# Substitutions in a minibinder against a ubiquitin family protein

The target is a ubiquitin family protein from Ancylostomatidae.

Target sequence: MSDVDDEGVPNISLKVKTTTAAYDVEVKENATVSDVKDVLVTKLNNVEKSLLCLIFSGKILKDHEKLQAHNIGDGMALHLVVRQGQQNRPSQANTTAPSQNTNNSTSNSSQPTVNVTFT

Starting binder sequence: SWSKAMIYRRINSINRVKDRLLDRLERLKKELKKAKKGEKKTIKRRIKIIKSILESINKILIFLIDLD

Co-folded model of the target and the binder:
């Protein structure tokens, strides 16, 4: 099914938002949701693909669907939810590397308020 | 039980909150790099709080996805 070679199909860059960070994912314009999940598996330390749920505009995307069918194109964002239920590995792989000596001018908190509804 | 439309509306609404929190998290990380030593502790605490809220949001989203 990959008769379209690299010369004919441009890449798009998607921003996939998890609960801790956003990831840039590059796929072909004619890619499926499954193709995006394949890239995410490698970026998320080999999390099992079946645990990944991609969401666009509130809709849950199915693996076989084309991104084009949902009008997902370059520069757009998707939401990722990773299901619980993996037994092989505790969920502890998220790392942040914040501590650096930094010199800072007084920057306001960048957003004045965020109304967060806890449910 | 909830209709699919109600579930998708709720997921969409929660994802908008997630987006705002992720944007704020990113800005706080940039502020942390620029922060004076006296400001770093406050910024790190705010980052930790936002990460905790995002973890709770993830659990809610999983619950909603499983209703579908």

Every structure and binding outcome described here is a computational prediction, not a measurement.

1. The starting binder serves as the parent, and the first mutant carries R20→K and K33→E. Both positions lie in the binder's first helix, and neither holds a steady contact with the target. Predicted affinity is about the same, so the parent stays. The modelled pose shifts, but K20 and E33 find no lasting partner either, which probably explains why even a charge reversal passes unnoticed.

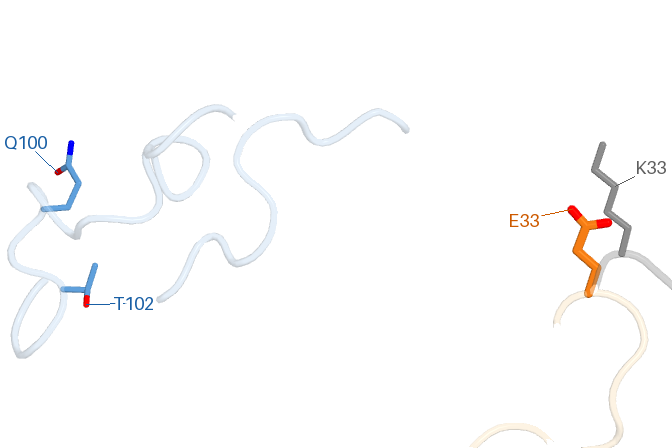
K33→E is shown with target Q100 and T102; in the close-ups the old side chain is gray, the new one orange and the target's residues blue. In every panel, a dashed line is a polar contact in that particular model; the text counts only contacts that most of the models share.

2. K36→S alters the loop between the binder's helices, and E39→Q the beginning of the second helix. Neither original residue engages the target. Computed binding holds level and the substitutions are dropped. The pose moves again, with S36 and Q39 still outside the interface, so these two charges appear dispensable.

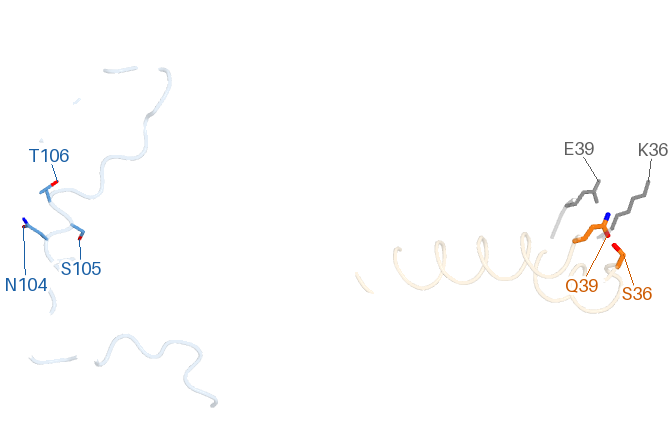
K36→S and E39→Q are shown with target N104, S105 and T106.

3. E39→R is paired with D66→E, near the end of the second helix, where the binder's aspartate forms a salt bridge with target R83. Predicted affinity is essentially unchanged, and the parent is retained. R39 makes no steady contact, while E66 keeps the bridge in a shifted pose. The flexible arginine can presumably reach a carboxylate on either length of side chain.

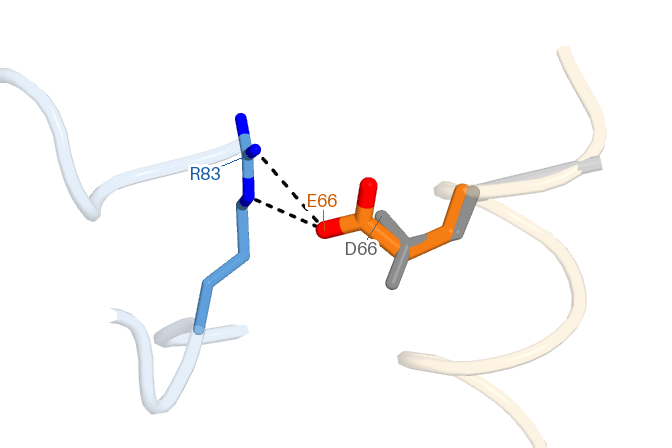
D66→E is shown with target R83.

4. This mutant combines N12→E with R20→K. Binder N12, in the first helix, rests against G58 in a target loop, while R20 has no partner. Computed binding stays about where it was, and neither change is kept. The pose adjusts and E12 lies against target S57 instead. It seems to trade one modest contact for another, with no salt bridge to reward its charge.

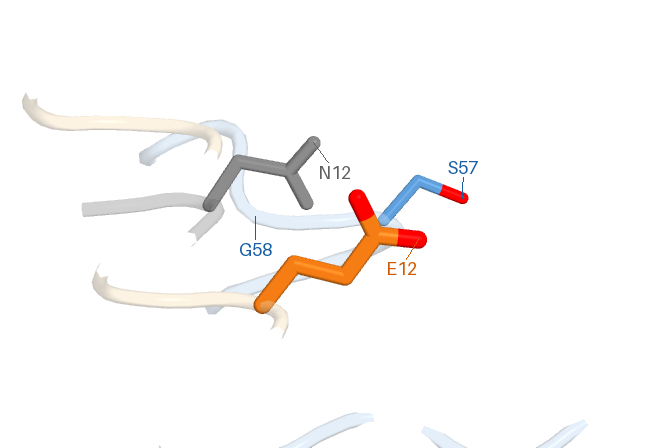
N12→E is shown with target S57 and G58.

5. D19→Y and K34→R both fall in the first helix. Binder D19 sits against the target's strands, forming a salt bridge with K17 and a hydrogen bond to H79; K34 is clear of the target. Predicted affinity falls sharply, and the mutant is discarded. It cannot be placed reliably on the target, so there are no new contacts to read. The likelier cause is Y19, which removes the charge that complements K17 and puts a bulky ring in a compact polar site.

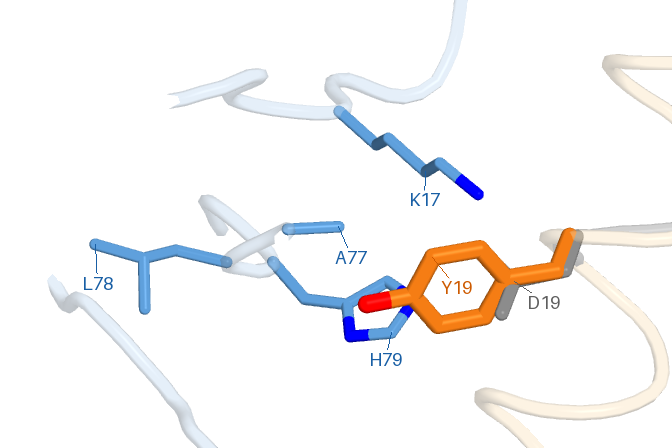
D19→Y is shown with target K17, A77, L78 and H79, the mutant overlaid on the parent's pose.

6. The substitutions here are Y8→R in the first helix and E55→R in the second. Binder Y8 lies across target loop residues G58, K59 and I60, whereas E55 has no steady contact. Predicted affinity rises, and this mutant becomes the parent. In the shifted pose R8 lies along G58 and K59, and binder N12 gains a hydrogen bond to the G58 backbone. A better fit against the loop may outweigh the repulsion between R8 and K59. R55 stays out of contact, but it changes the binder's net charge, so the gain cannot be assigned to R8 alone.

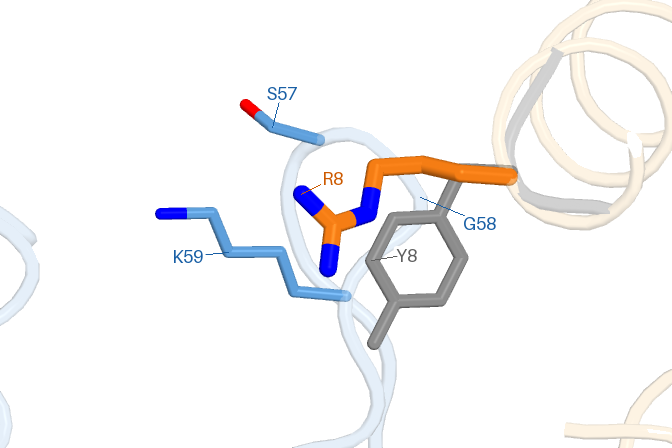
Y8→R is shown with target S57, G58 and K59, the earlier binder overlaid on the mutant's pose.

7. R8→K changes the residue lying on target G58 and K59, and L25→N replaces a first-helix leucine that only grazes target T20. Computed binding is little changed, so the parent stands. K8 covers the same loop residues, N25 has no steady partner, and binder L22 picks up target T19. Lysine's long aliphatic stem apparently serves about as well as arginine's, and the marginal leucine contact seems to matter little.

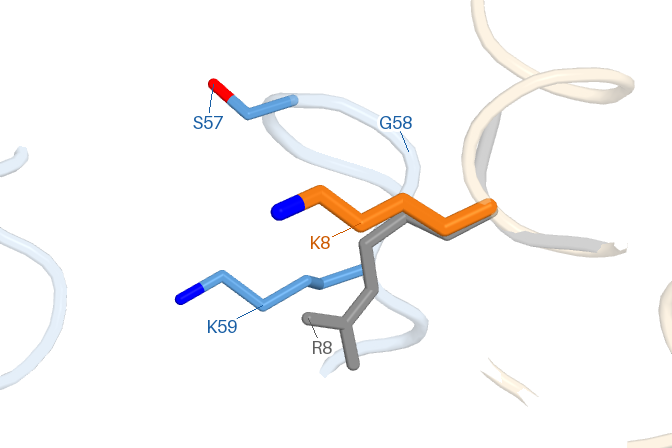
R8→K is shown with target S57, G58 and K59, the parent overlaid on the mutant's pose.

8. L25→E revisits the binder position at the edge of target T20, together with L61→F in the second helix, where the leucine meets target V81. Predicted affinity is far lower, and both are set aside. No trustworthy complex emerges. Since position 25 accepted asparagine, I suspect the phenylalanine is too large for the space against V81, although a penalty from the new charge at 25 remains possible.

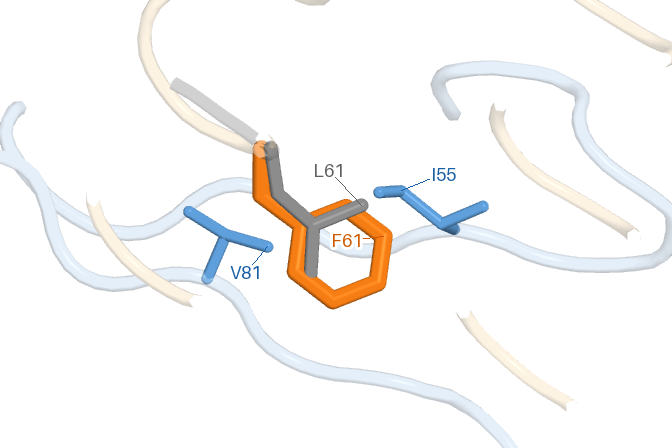
L61→F is shown with target I55 and V81, the mutant overlaid on the parent's pose.

9. I65→L and D66→Q change neighbors in the second helix. Binder I65 nestles into a hydrophobic patch of target C53, I55, I60 and V81, and D66 pairs with target R83. Computed binding goes down steeply, leaving the parent in place. The mutant has no well-defined binding mode. Leucine branches differently from isoleucine and may fit the patch poorly, while glutamine lacks the charge that both aspartate and glutamate offered R83. Either change, or both, could be responsible.

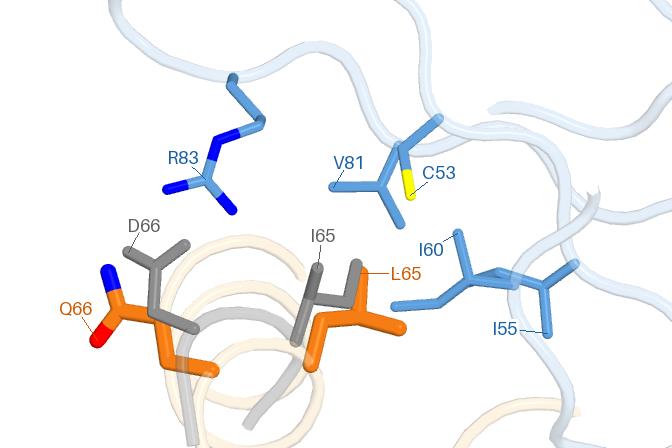
I65→L and D66→Q are shown with target C53, I55, I60, V81 and R83.

10. K18→F comes with E39→D, at a position away from the interface. Binder K18, midway along the first helix, hydrogen bonds to the target backbone at K17 and L80 and leans on T18, T19 and H79. Predicted affinity is about equal to the parent's, and the mutant is not taken forward. F18 gives up the hydrogen bonds but spreads over target K17, T18, T19 and H79, while D39 touches nothing steadily. The ring's packing plausibly makes up for the lost polar interactions.

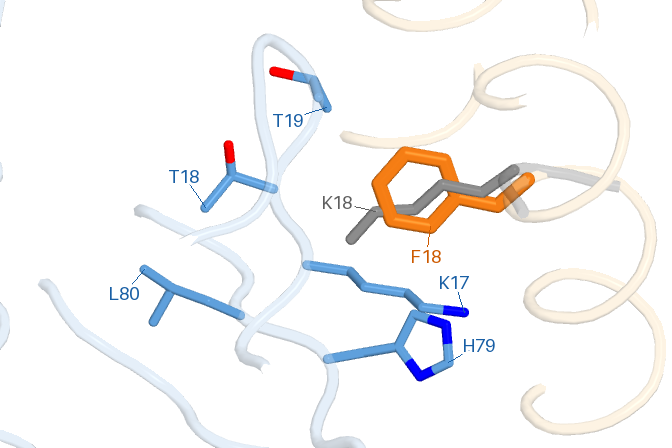
K18→F is shown with target K17, T18, T19, H79 and L80.

11. I62→H and D68→L lie toward the binder's C terminus. I62, in the second helix, contacts target V81 and R83, and the terminal D68 rests on target I60. Predicted affinity falls a long way, and the parent is kept. The mutant's placement is too uncertain to interpret. A polar imidazole is probably a poor replacement for isoleucine against V81, though removing the acidic side chain at 68 could contribute.

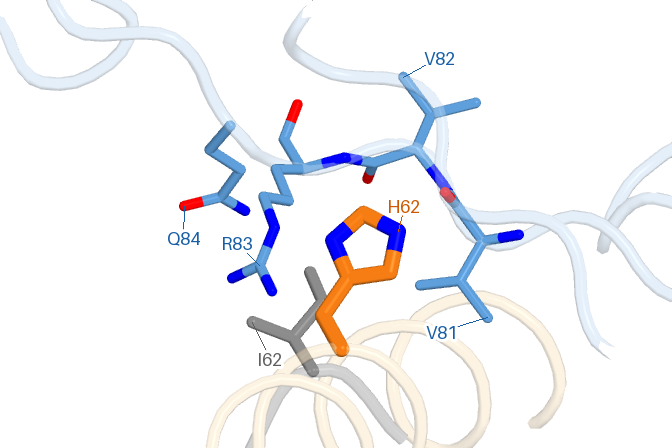
I62→H is shown with target V81, V82, R83 and Q84, the mutant overlaid on the parent's pose.

12. Next come N58→Y and I62→Q, a turn apart on the second helix. Binder N58 touches target T19, and I62 lies on V81 and R83. Computed binding goes down heavily, so neither is adopted. Again the prediction settles on no dependable pose. Both polar replacements of I62 have now accompanied a large loss, which suggests a need for a hydrophobic side chain there. Neither was tested alone, however, and Y58 might itself crowd the T19 loop.

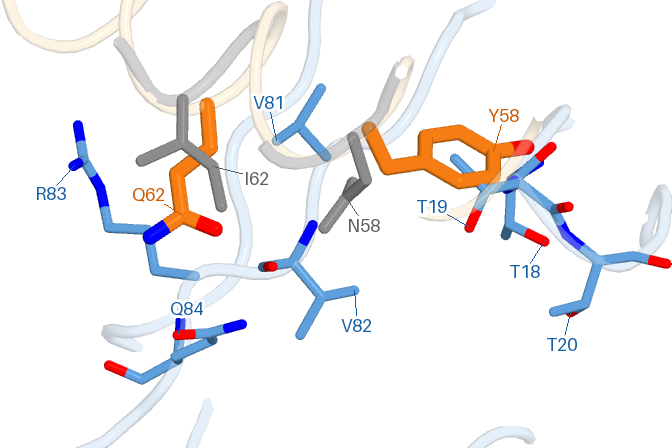
N58→Y and I62→Q are shown with target T18 to T20 and V81 to Q84, the mutant overlaid on the parent's pose.

13. R8→S and N15→R both sit on the target-facing side of the first helix, where R8 covers target G58 and K59 and N15 touches target H79. Predicted affinity is lower, and the parent remains. S8 hydrogen bonds to the G58 backbone but no longer packs along the loop. R15 still meets H79, and binder K18 loses target T19. Serine may be too short, or arginine may be unwelcome beside H79 and the binder's own K18.

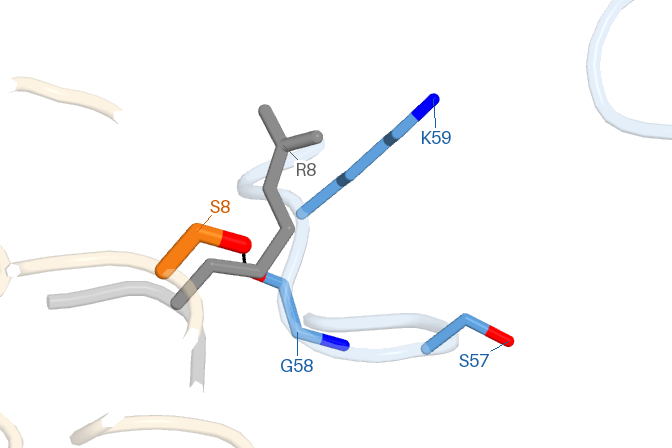
R8→S is shown with target S57, G58 and K59.

14. The same binder positions now take R8→Q and N15→L, again replacing the contacts with target G58 and K59 and with H79. Computed binding goes up, making this the new parent. Q8 touches G58 without placing a positive charge beside K59, and L15 lies against H79. Binder K18 exchanges its packing on target T18 and T19 for a hydrogen bond to the T18 backbone, while binder L22 and K51 gain target K17 and T20, respectively. Leucine favors helices and offers a nonpolar surface to the histidine ring, making it a plausible contributor, though its effect is not isolated.

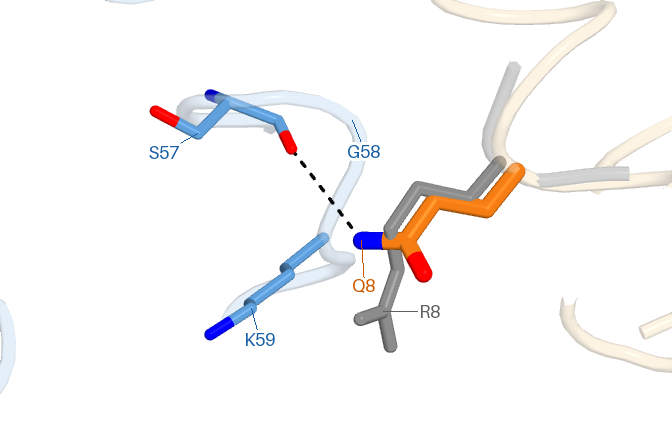
R8→Q is shown with target S57, G58 and K59.

15. Q8→R restores arginine where the binder's glutamine touches target G58, and L54→M changes a second-helix residue lying on target T19 and T20. Predicted affinity is higher, and both substitutions carry forward. The pose shifts, with R8 reaching G58 and K59 and M54 contacting only T19. Binder K18 now packs against target T18 instead of bonding to its backbone, and hydrogen bonds to H79. Binder K51 leaves T20, and N58 loses a hydrogen bond to T19. These exchanges do not clearly explain the gain. The success of R8 here does hint that L15, more than Q8, drove the previous one.

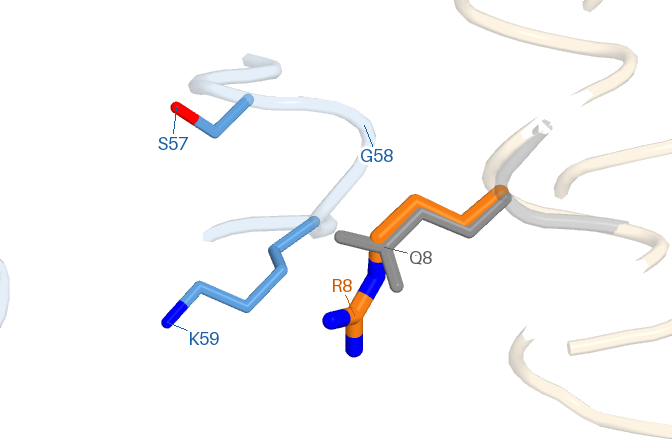
Q8→R is shown with target S57, G58 and K59, the earlier binder overlaid on the mutant's pose.

16. N12→M and K18→F replace two hydrogen-bonding residues of the first helix. Binder N12 bonds to the target's G58 backbone; K18 bonds to the backbone of K17 and L80 and to H79, and also touches T18. Predicted affinity rises, and the mutant takes over as parent. M12 lies along target S57 and G58, and F18 covers K17, T18, T19 and H79. Burying nonpolar surface may pay better here than hydrogen bonds that compete with water. F18 brought no change in mutant 10, which points toward M12, but the ring may also benefit from having L15 beside it now.

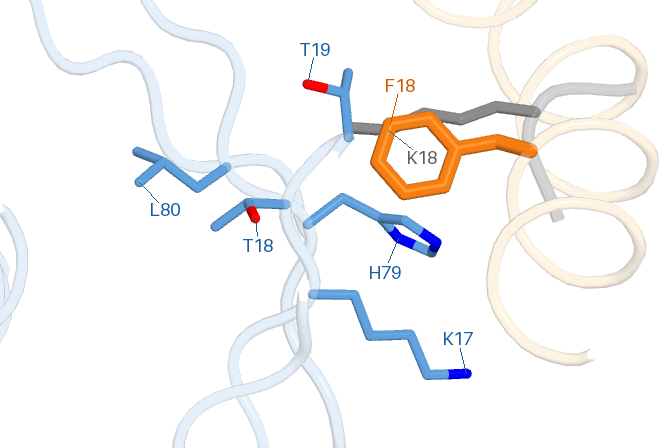
K18→F is shown with target K17, T18, T19, H79 and L80.

17. N58→Q and K59→M alter adjacent residues of the binder's second helix. N58 touches target T19 and hydrogen bonds to the V82 backbone, while K59 just brushes target Q84. Computed binding shows no real change, and the parent stays. Q58 preserves both interactions and adds packing on V81 and V82, but M59 has no steady contact and binder I11 loses target I55. The small gains and losses may cancel.

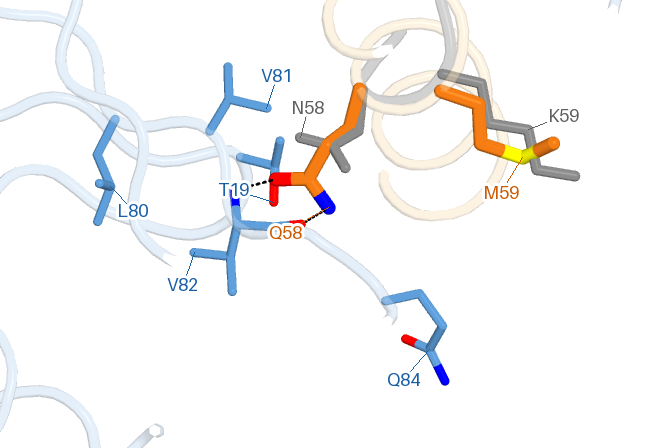
N58→Q and K59→M are shown with target T19, L80, V81, V82 and Q84.

18. K48→R, at a second-helix position with no target partner, accompanies N58→Q, at the binder residue spanning target T19 and the V82 backbone. Predicted affinity remains about the same, and neither is retained. R48 stays uninvolved, and Q58 again keeps the hydrogen bond while extending to V81 and V82. Binder I11 loses target I55 once more, and D19 packs less against K17. The longer amide seems to be accommodated at a slight cost to the first helix's fit.

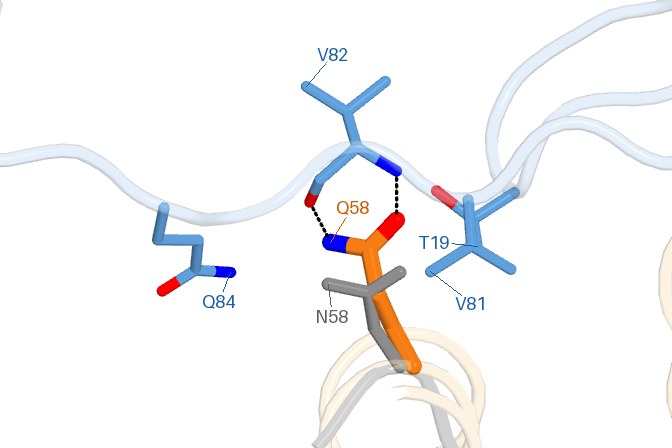
N58→Q is shown with target T19, V81, V82 and Q84.

The best design is mutant 16, which differs from the start by Y8→R, N12→M, N15→L, K18→F, L54→M and E55→R. Its predicted affinity is far higher than the starting binder's, and its interface is modelled with confidence.

Final binder sequence: SWSKAMIRRRIMSILRVFDRLLDRLERLKKELKKAKKGEKKTIKRRIKIIKSIMRSINKILIFLIDLD

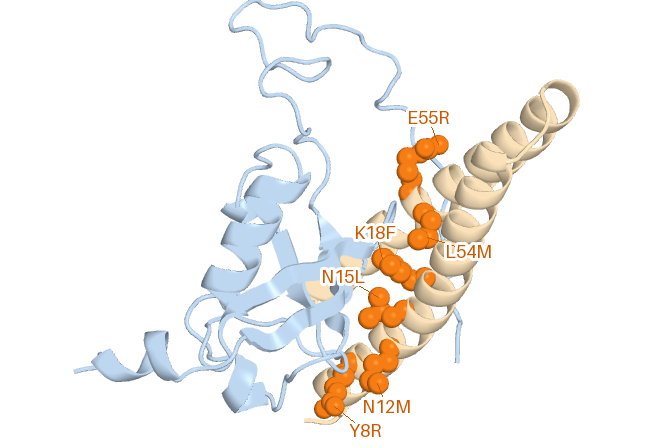
The final complex is shown with the target in pale blue, the binder in pale orange and the side chains that differ from the start as orange spheres.

The predictions favor a binder that covers the target's C53, I55, I60 and V81 patch with closely fitting aliphatic side chains. Binder L61, I62 and I65 do this, with I11 reaching I55 from the other helix. Acidic residues flank this core: binder D19 pairs with target K17 and H79, and aspartate or glutamate at 66 pairs with R83. An amide at binder 58, asparagine or glutamine, supplies a hydrogen bond to the V82 backbone.

Along the first helix, the favored combination is largely nonpolar, with M12 on target S57 and G58, L15 on H79, and F18 across K17 to T19 and H79. Binder M54 covers T19 from the second helix. At position 8, a long side chain such as arginine or lysine suits the G58 and K59 loop despite the nearby positive charge. The outlying binder positions 20, 33, 36, 39 and 48 appear tolerant but offered no predicted gain.

The predictions argue against removing the acids at 19 and 66, enlarging L61, making position 62 polar, reshaping I65, or combining serine at 8 with arginine at 15. Each warning comes from a double mutant, so the responsibility of any single residue remains an inference.